Designing a nanobody against glutathione S-transferase

The target is a glutathione S-transferase from the fungal group leotiomyceta, and the binder is a nanobody of 119 residues.

Target sequence: MSQPVYHYLALGRLGRGEVLNLFLKDAGIATKDVLYPYDESWPATSEKLTQQGLTRTGLLPALEYNGEIYTQHIPTLRFLARELGAYDGETSHEKYIVDAVADTYIDWRSQWVASLKGATDEYKNSVVPKYYRILGQYYSERPGPYLLGEKITYVDFAVYQSIDNERRTGTLPETLPESLVKLQDAIEARPNIKEYIAEHK

Starting nanobody: QVQLQESGGGLVQPGGSLRLSCAASGFTFSLYIMSWVRQAPGEGREWVSSIIWPDGSTYYADSVKGRFTIARDNVKNTLYLLMDSLKSDDTAVYYCARILVEFPGDFSWGQGTQVTVSS

Computed backbone of the complex, before any changes:
């Protein structure tokens, strides 16, 4: 069985790939990390990686795992959760809740990305209140700190990552809902990732 | 107007050191990745090092790892490249570049500063 290979852009704590990286670390899955420069060479690199079969979309992250290649971070996380028998809901209804938050996260993150080309004030005023209300409500429906309660799911890393990235780019709301503060603190305290987070503030 | 102005290049002997500076203005730094890129005569541009401005993470090309250090000054909005143990292969024009996060096609760079390593 070969060691998994994690492919991403050299983006520090930013980006969609970091969601997968945090998951892999939390699950104790050691990877060989291949990081590509985030510079003017990326379009050419993307084309080469597509031609080599690493990515269908020209996008990263990509994970080599047990002889197969996985792209797009949410489907990859869902696959890994199934393989591990953990990090997802157990019942059909719980899996629905996780799926629904994953889709909400995708819509939310897409709007954040679009705002980075000069529309961050508009995004903060009209988009941020909506999503932080929706996600704050999801996370307050159970005791917490995670979406489904005491057991973490793959989507908890995605919500956390978006909060973290908004803090770094200055688009976080003035007041974070209490249920999302609990999520943030719980993620950052997890044994397998807390040292990594402390080293990469 | 976006401005990127490199300085600090010069002639140095093999094994020597230089510090390059990039004075940067006209944009919101927390949205950018800052990089050093170099171009030797007759060659394409080669990525040297990057710093992810919002979180301070640094990355280096294998050819310079352990010899070069990228650094930032958040107060002066200045990017640095500290170059030690210089080799003749490091001879190039060095450019400061910025790239918008999530948009790798949105990049710009300055006019460059010449570094020459020769005995």
């Amino acid at each position: 069985m070969s060691q998994p290979v994690y492919h991403y852009l050299a983006l520090g704590r930013l980006g969609r790939g970091e969601v997968l990286n945090l998951f892999l670390k939390d699950a104790g899955i050691a990877t060989k990390d291949v990081l590509y420069p985030y510079d003017e060479s990326w379009p050419a690199t993307s084309e080469k990686l597509t031609q080599q079969g690493l990515t269908r979309t020209g996008l990263l992250p990509a994970l080599e795992y047990n002889g197969e290649i996985y792209t797009q971070h949410i489907p990859t996380l869902r696959f890994l959760a199934r393989e591990l028998g953990a990090y997802d809901g157990e019942t059909s209804h719980e899996k629905y809740i996780v799926d629904a938050v994953a889709d909400t996260y995708i819509d939310w993150r897409s709007q954040w990305v679009a705002s980075l080309k000069g529309a961050t004030d508009e995004y903060k005023n009209s988009v941020v209140p909506k999503y932080y209300r929706i996600l704050g409500q999801y996370y307050s429906e159970r005791p917490g700190p995670y979406l489904l309660g005491e057991k973490i799911t793959y989507v908890d890393f995605a919500v956390y990552q978006s909060i973290d990235n908004e803090r770094r780019t200055g688009t976080l709301p003035e007041t974070l809902p209490e249920s999302l503060v609990k999520l943030q603190d719980a993620i950052e305290a997890r044994p397998n990732i807390k040292e990594y987070i402390a080293e990469h503030k | 107007q976006v401005q990127l102005q490199e300085s600090g290049g010069g002639l140095v002997q093999p094994g020597g050191s230089l510090r390059l500076s990039c004075a940067a203005s006209g944009f919101t730094f927390s949205l950018y990745i800052m990089s050093w890129v170099r171009q030797a005569p007759g060659e394409g541009r080669e990525w040297v090092s990057s710093i992810i401005w919002p979180d301070g993470s640094t990355y280096y090309a294998d050819s310079v790892k352990g010899r070069f250090t990228i650094a930032r000054d958040n107060v002066k909005n200045t990017l640095y490249l500290l170059m030690d143990s210089l080799k003749s292969d490091d001879t190039a024009v060095y450019y400061c570049a910025r790239i918008l996060v999530e948009f790798p096609g949105d990049f710009s760079w300055g006019q460059g500063t010449q570094v020459t390593v020769s005995s």

Residues are numbered sequentially along each chain, without an antibody numbering scheme. The site on the target includes the loops Ala10 to Gly15 and Pro37 to Glu40, strand residue Leu35, and helical residues such as Arg16, Arg109, Val113, Leu116, Lys117, Arg168 and Thr169. The nanobody meets it with its binding loops, CDR1, CDR2 and CDR3, and part of its framework. All structures and binding effects here are computed, not measured.

Q: In the starting nanobody, CDR3 residue Ile99 rests against target Tyr38 and Asp39, while Phe103 meets target Val113 and Lys117 and hydrogen-bonds through its backbone to Tyr38. Ser57 in CDR2 grazes target Gly12 and His200, and Ser35 in CDR1 has no steady partner. Is Ser35Asp + Ser57Leu + Ile99Glu + Phe103Leu likely to make the binder stickier?

A: No, it is predicted to be far less sticky, with no reliable bound arrangement. Glu99 may be repelled by target Asp39, but any of the substitutions could be responsible. The starting nanobody remains the working design, the one each new variant is built on and compared with.

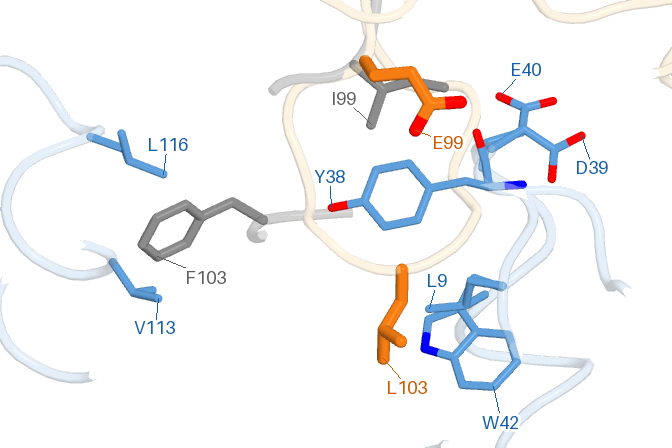
Phe103Leu and Ile99Glu are laid onto the earlier pose near target Tyr38, Asp39 and Val113, with old side chains gray, new ones orange and target residues blue. These views use one predicted model apiece and draw its polar contacts as dashes; the text follows the consensus of the predictions, so the two can differ.

Q: Ile33 in CDR1 lies against target Leu11 and Tyr38. How does the Ile33Val variant fare?

A: It fares far better in prediction and becomes the working design. Val33 keeps the Tyr38 contact and gives up Leu11, while binder Pro54 gains a contact with target Leu14. Valine is branched and nonpolar like isoleucine but one carbon smaller, which may let the neighbouring CDR2 settle more snugly.

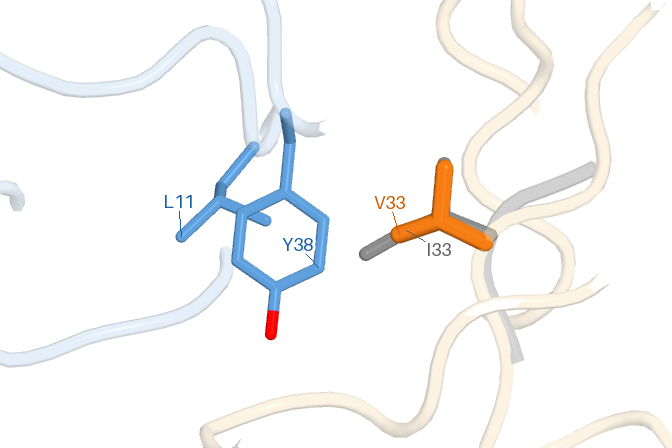
Ile33Val is shown with target Leu11 and Tyr38.

Q: In CDR2, Pro54 touches target Leu14 and Arg168, Asp55 touches target Arg13 and Arg168, and Tyr59 meets target Ala10 and hydrogen-bonds to the Gly12 backbone. Phe107 in CDR3 leans on target Glu40. Is Pro54Ile + Asp55Glu + Tyr59Trp + Phe107Arg good or bad news for binding?

A: It is predicted to be very bad news, and the variant has no dependable placement on the target. Tryptophan lacks the tyrosine hydroxyl that probably bonds to Gly12, though that is only one possible cause among these changes.

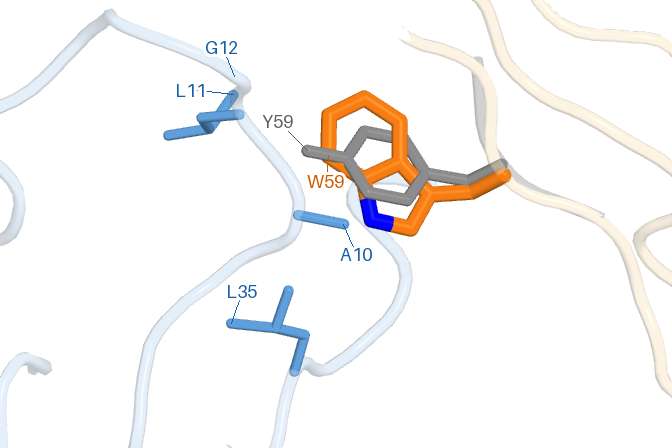
Tyr59Trp is laid onto the earlier pose beside target Ala10, Leu11, Gly12 and Leu35.

Q: Binder Val33 contacts target Tyr38. What is the binding outcome of Val33Phe?

A: A large predicted reduction, leaving the new contacts uncertain. Since valine also outperforms isoleucine, this spot probably has little room for a larger side chain.

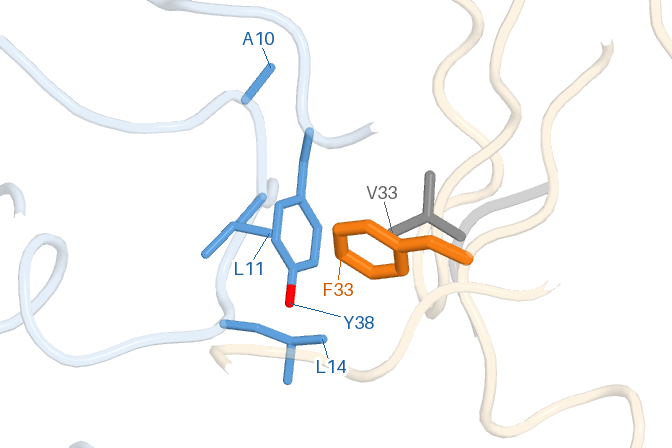
Val33Phe is shown with target Ala10, Leu11, Leu14 and Tyr38.

Q: Ile99 in CDR3 sits against target Tyr38 and Asp39. Is Ile99Phe likely to make the binder stickier?

A: No, it is expected to be much less sticky, and no convincing complex forms. Both residues are nonpolar, so shape seems to matter: a broad, flat ring may not fit where a compact branched chain does.

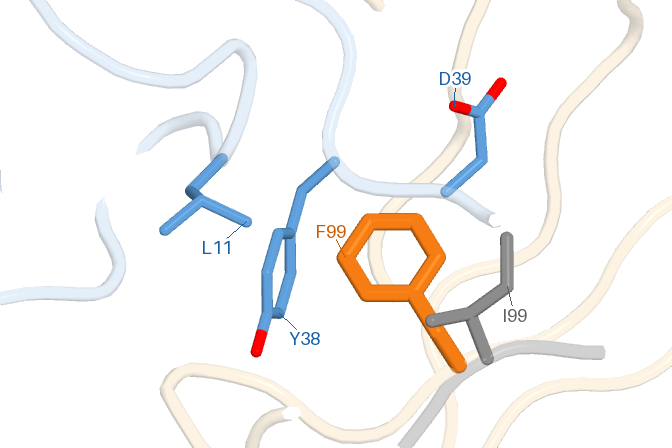
Ile99Phe is shown with target Leu11, Tyr38 and Asp39.

Q: Leu100 in CDR3 touches target Leu116 and Lys117, and its backbone hydrogen-bonds to target Tyr38. How does Leu100Phe fare?

A: It is predicted to fare far worse, and its position on the target is unresolved. Phenylalanine has the same backbone, but its ring may crowd the target helix and push that backbone away from Tyr38.

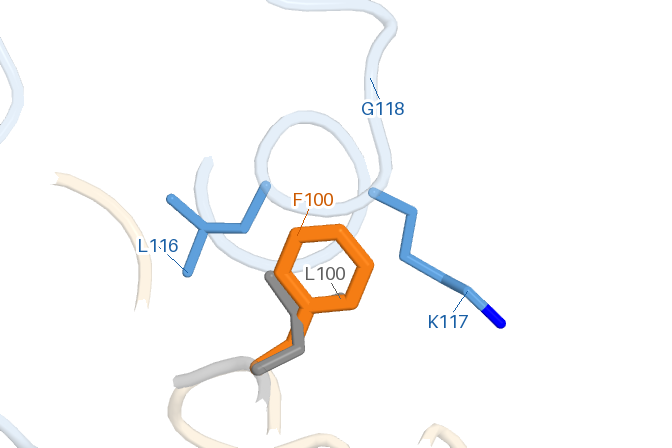
Leu100Phe is shown with target Leu116, Lys117 and Gly118.

Q: Phe107 in CDR3 rests on target Glu40. Is Phe107His good or bad news for binding?

A: Very bad news in the prediction, with no trustworthy pose. Histidine might seem a natural partner for glutamate, but the larger, nonpolar phenylalanine may better cover the carbon stem of Glu40 or support CDR3 itself.

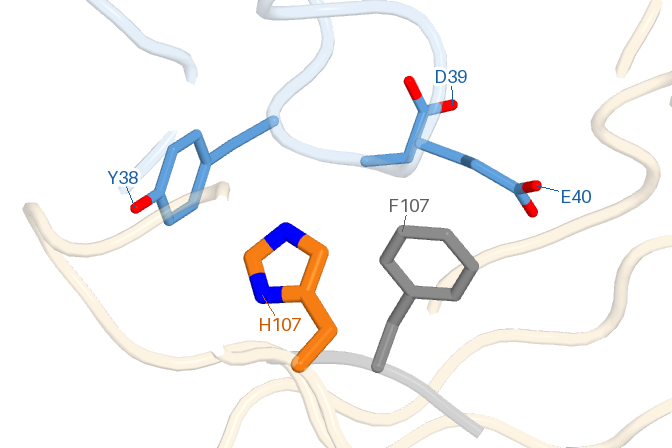
Phe107His is shown with target Tyr38, Asp39 and Glu40.

Q: Binder Ile99 still lies against target Tyr38 and Asp39. What is the binding outcome of Ile99Pro?

A: A steep computed reduction, without a clear bound structure. Proline restricts the backbone and removes its amide hydrogen, which could distort CDR3. Taken with the phenylalanine result, this suggests that isoleucine's particular shape suits the position.

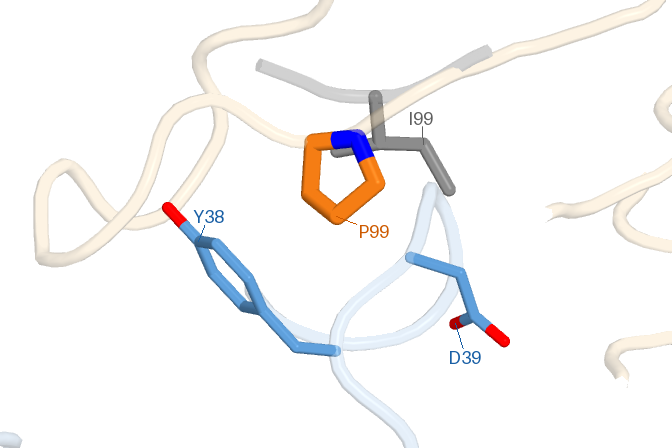
Ile99Pro is shown with target Tyr38 and Asp39.

Q: Phe103 in CDR3 contacts target Val113 and Lys117, with a backbone hydrogen bond to target Tyr38. Is Phe103His likely to make the binder stickier?

A: Yes, it is predicted to be stickier, and His103 joins Val33 in the working design. Histidine keeps those contacts and adds a hydrogen bond to the backbone of target Val113. The likely advantage is a ring that still lies against the helix while offering a polar nitrogen, which phenylalanine lacks.

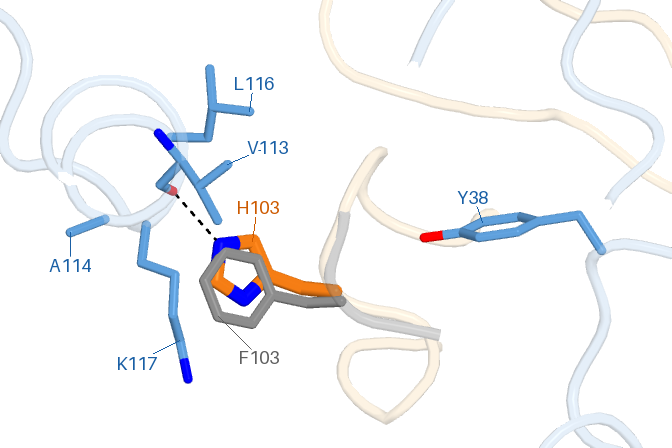
Phe103His is shown with target Tyr38, Val113 and Lys117.

Q: In CDR1, Leu31 touches target Thr169, Val33 meets target Tyr38, and Ser35 only brushes that tyrosine. His103 in CDR3 engages target Tyr38, Val113 and Lys117. How does Leu31Asp + Val33Tyr + Ser35Thr + His103Pro fare?

A: It is predicted to fare much worse and cannot be placed with confidence. Tyrosine probably crowds position 33, and proline cannot supply histidine's side-chain hydrogen bond, but the individual effects cannot be separated.

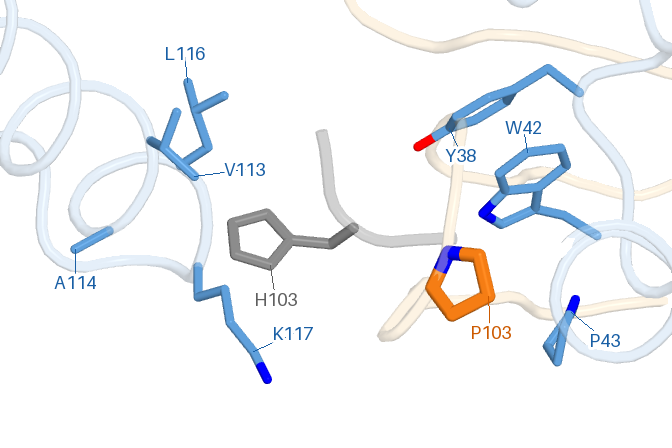
His103Pro is laid onto the earlier pose near target Tyr38, Trp42, Val113 and Lys117.

Q: Asp106 in CDR3 forms a salt bridge with target Lys117 in the starting nanobody but only grazes it in the working design. Is Asp106Ser good or bad news for binding?

A: It is computed to be very bad news, and no reliable complex emerges. So light a contact does not explain so large a loss. The aspartate may attract the lysine from a distance or help shape CDR3.

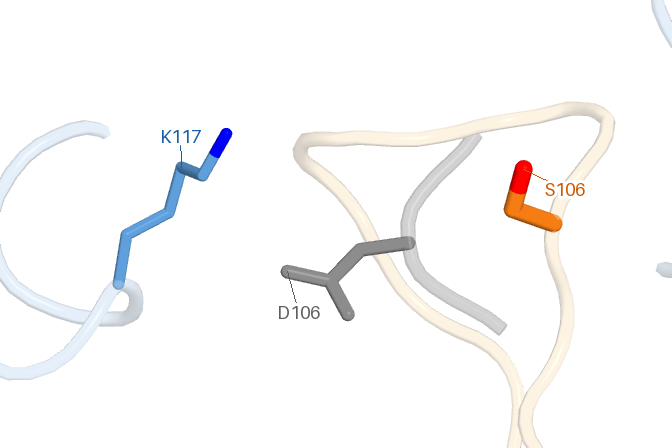
Asp106Ser is laid onto the earlier pose beside target Lys117.

Q: Ser50 in CDR2 makes glancing contact with target Tyr38. What is the binding outcome of Ser50Asn?

A: No meaningful shift is predicted, so the working design keeps serine. The longer asparagine reaches the Tyr38 backbone with a hydrogen bond, but that may only repay the cost of taking its amide out of water.

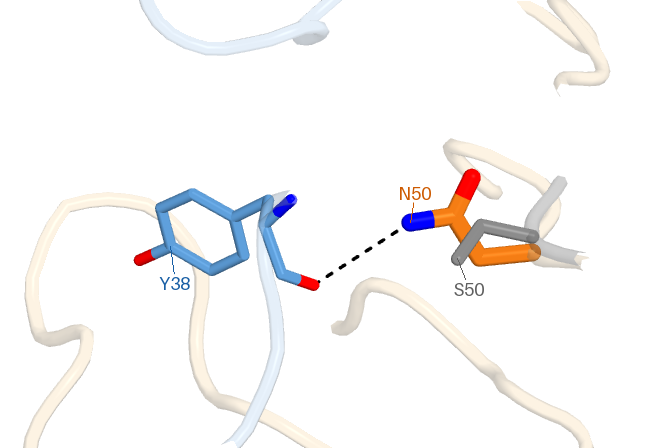
Ser50Asn is shown with target Tyr38.

Q: Binder Asp106 remains in faint contact with target Lys117. Is Asp106Asn likely to make the binder stickier?

A: No, it is expected to be far less sticky, with its placement in doubt. Asparagine is nearly the same shape as aspartate but, like serine, is neutral. Together the two variants suggest that the negative charge matters.

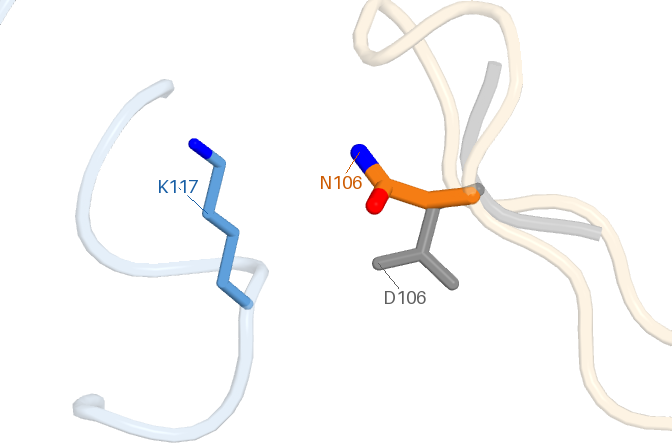
Asp106Asn is shown with target Lys117.

Q: Leu31 in CDR1 touches target Thr169. Ile52 and Pro54 in CDR2 and Val101 in CDR3 all meet target Leu14, with Ile52 also reaching target Leu11 and Pro54 target Arg168. How does Leu31Tyr + Ile52Leu + Pro54Leu + Val101Ser fare?

A: It fares far worse in prediction, leaving no dependable contacts to inspect. Reshaping the nonpolar cluster around Leu14 and adding a polar serine may spoil the fit, though no single substitution can be blamed.

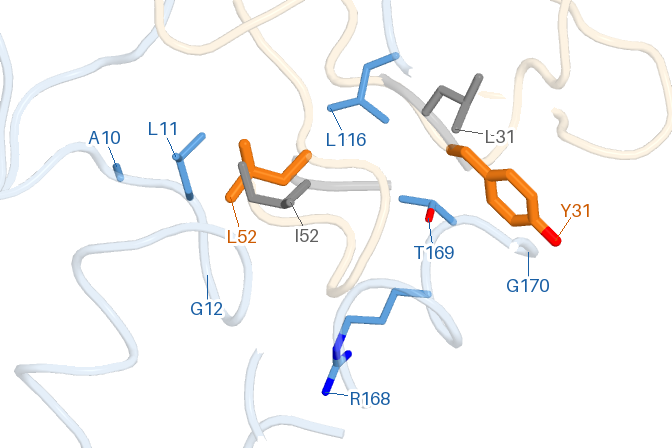
Ile52Leu and Leu31Tyr are shown with target Leu11, Leu116, Arg168 and Thr169.

Q: Binder Leu31 rests on target Thr169, Ile52 on target Leu11 and Leu14, and Pro54 on target Leu14 and Arg168. Gly105 in CDR3 has no steady partner. Is Leu31Ala + Ile52Val + Pro54Ser + Gly105Glu good or bad news for binding?

A: It is predicted to be good news, and all four substitutions enter the working design. Glu105 forms a salt bridge with target Lys117. Val52 keeps both target leucines, Ser54 keeps only Arg168, and Ala31 just brushes target Leu116 and Thr169. Elsewhere, binder Glu102 gains a salt bridge with target Arg16 and loses its contact with target Trp112, while binder Asp55 leaves Arg168. Better charge pairing and reduced bulk are both plausible reasons, but neither is tested alone.

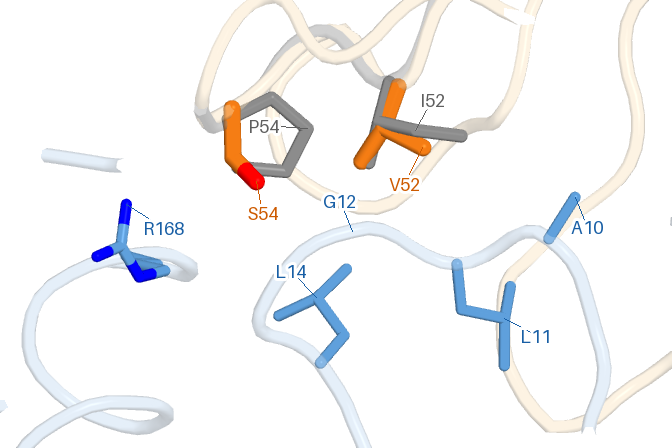
Ile52Val and Pro54Ser are shown with target Leu11, Leu14 and Arg168.

The best design overall carries Leu31Ala + Ile33Val + Ile52Val + Pro54Ser + Phe103His + Gly105Glu. It is predicted to bind far better than the start, with a confidently modelled interface.

Final nanobody: QVQLQESGGGLVQPGGSLRLSCAASGFTFSAYVMSWVRQAPGEGREWVSSIVWSDGSTYYADSVKGRFTIARDNVKNTLYLLMDSLKSDDTAVYYCARILVEHPEDFSWGQGTQVTVSS

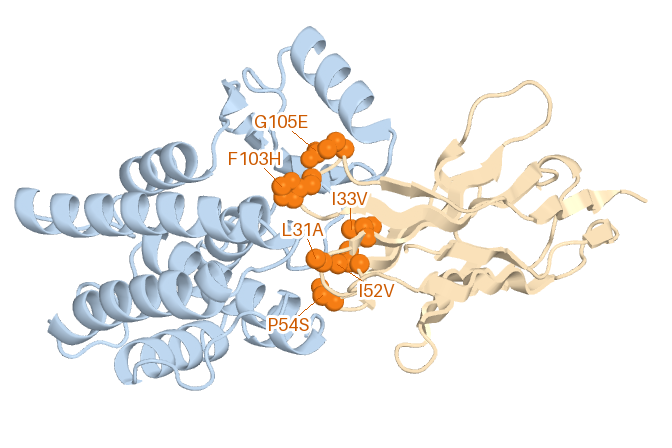
The whole final complex shows the target in pale blue and the binder in pale orange, with side chains that differ from the start as orange spheres.

The predictions favor a binder built around target Tyr38, with Val33 and Ile99 against it and the backbones of binder residues 100, 102 and 103 hydrogen-bonded to it. They prefer compact aliphatic side chains at 33, 99 and 100, a hydrogen-bonding histidine ring at 103, and phenylalanine at 107 beside target Glu40. In the best design, nonpolar Val52 and Val101 cover target Leu14, while binder Asp55 and Tyr59 bond to the backbone of the same target loop.

They also favor an acidic CDR3: Glu102 facing target Arg16 and Arg109, Asp106 retained, and Glu105 facing target Lys117, although Glu105 is supported only as part of a group. In the framework, Arg45 supplies the opposite charge for target Glu40. The changes to avoid are aromatic bulk at 33, 99 or 100, proline at 99, histidine at 107, and loss of the charge at 106.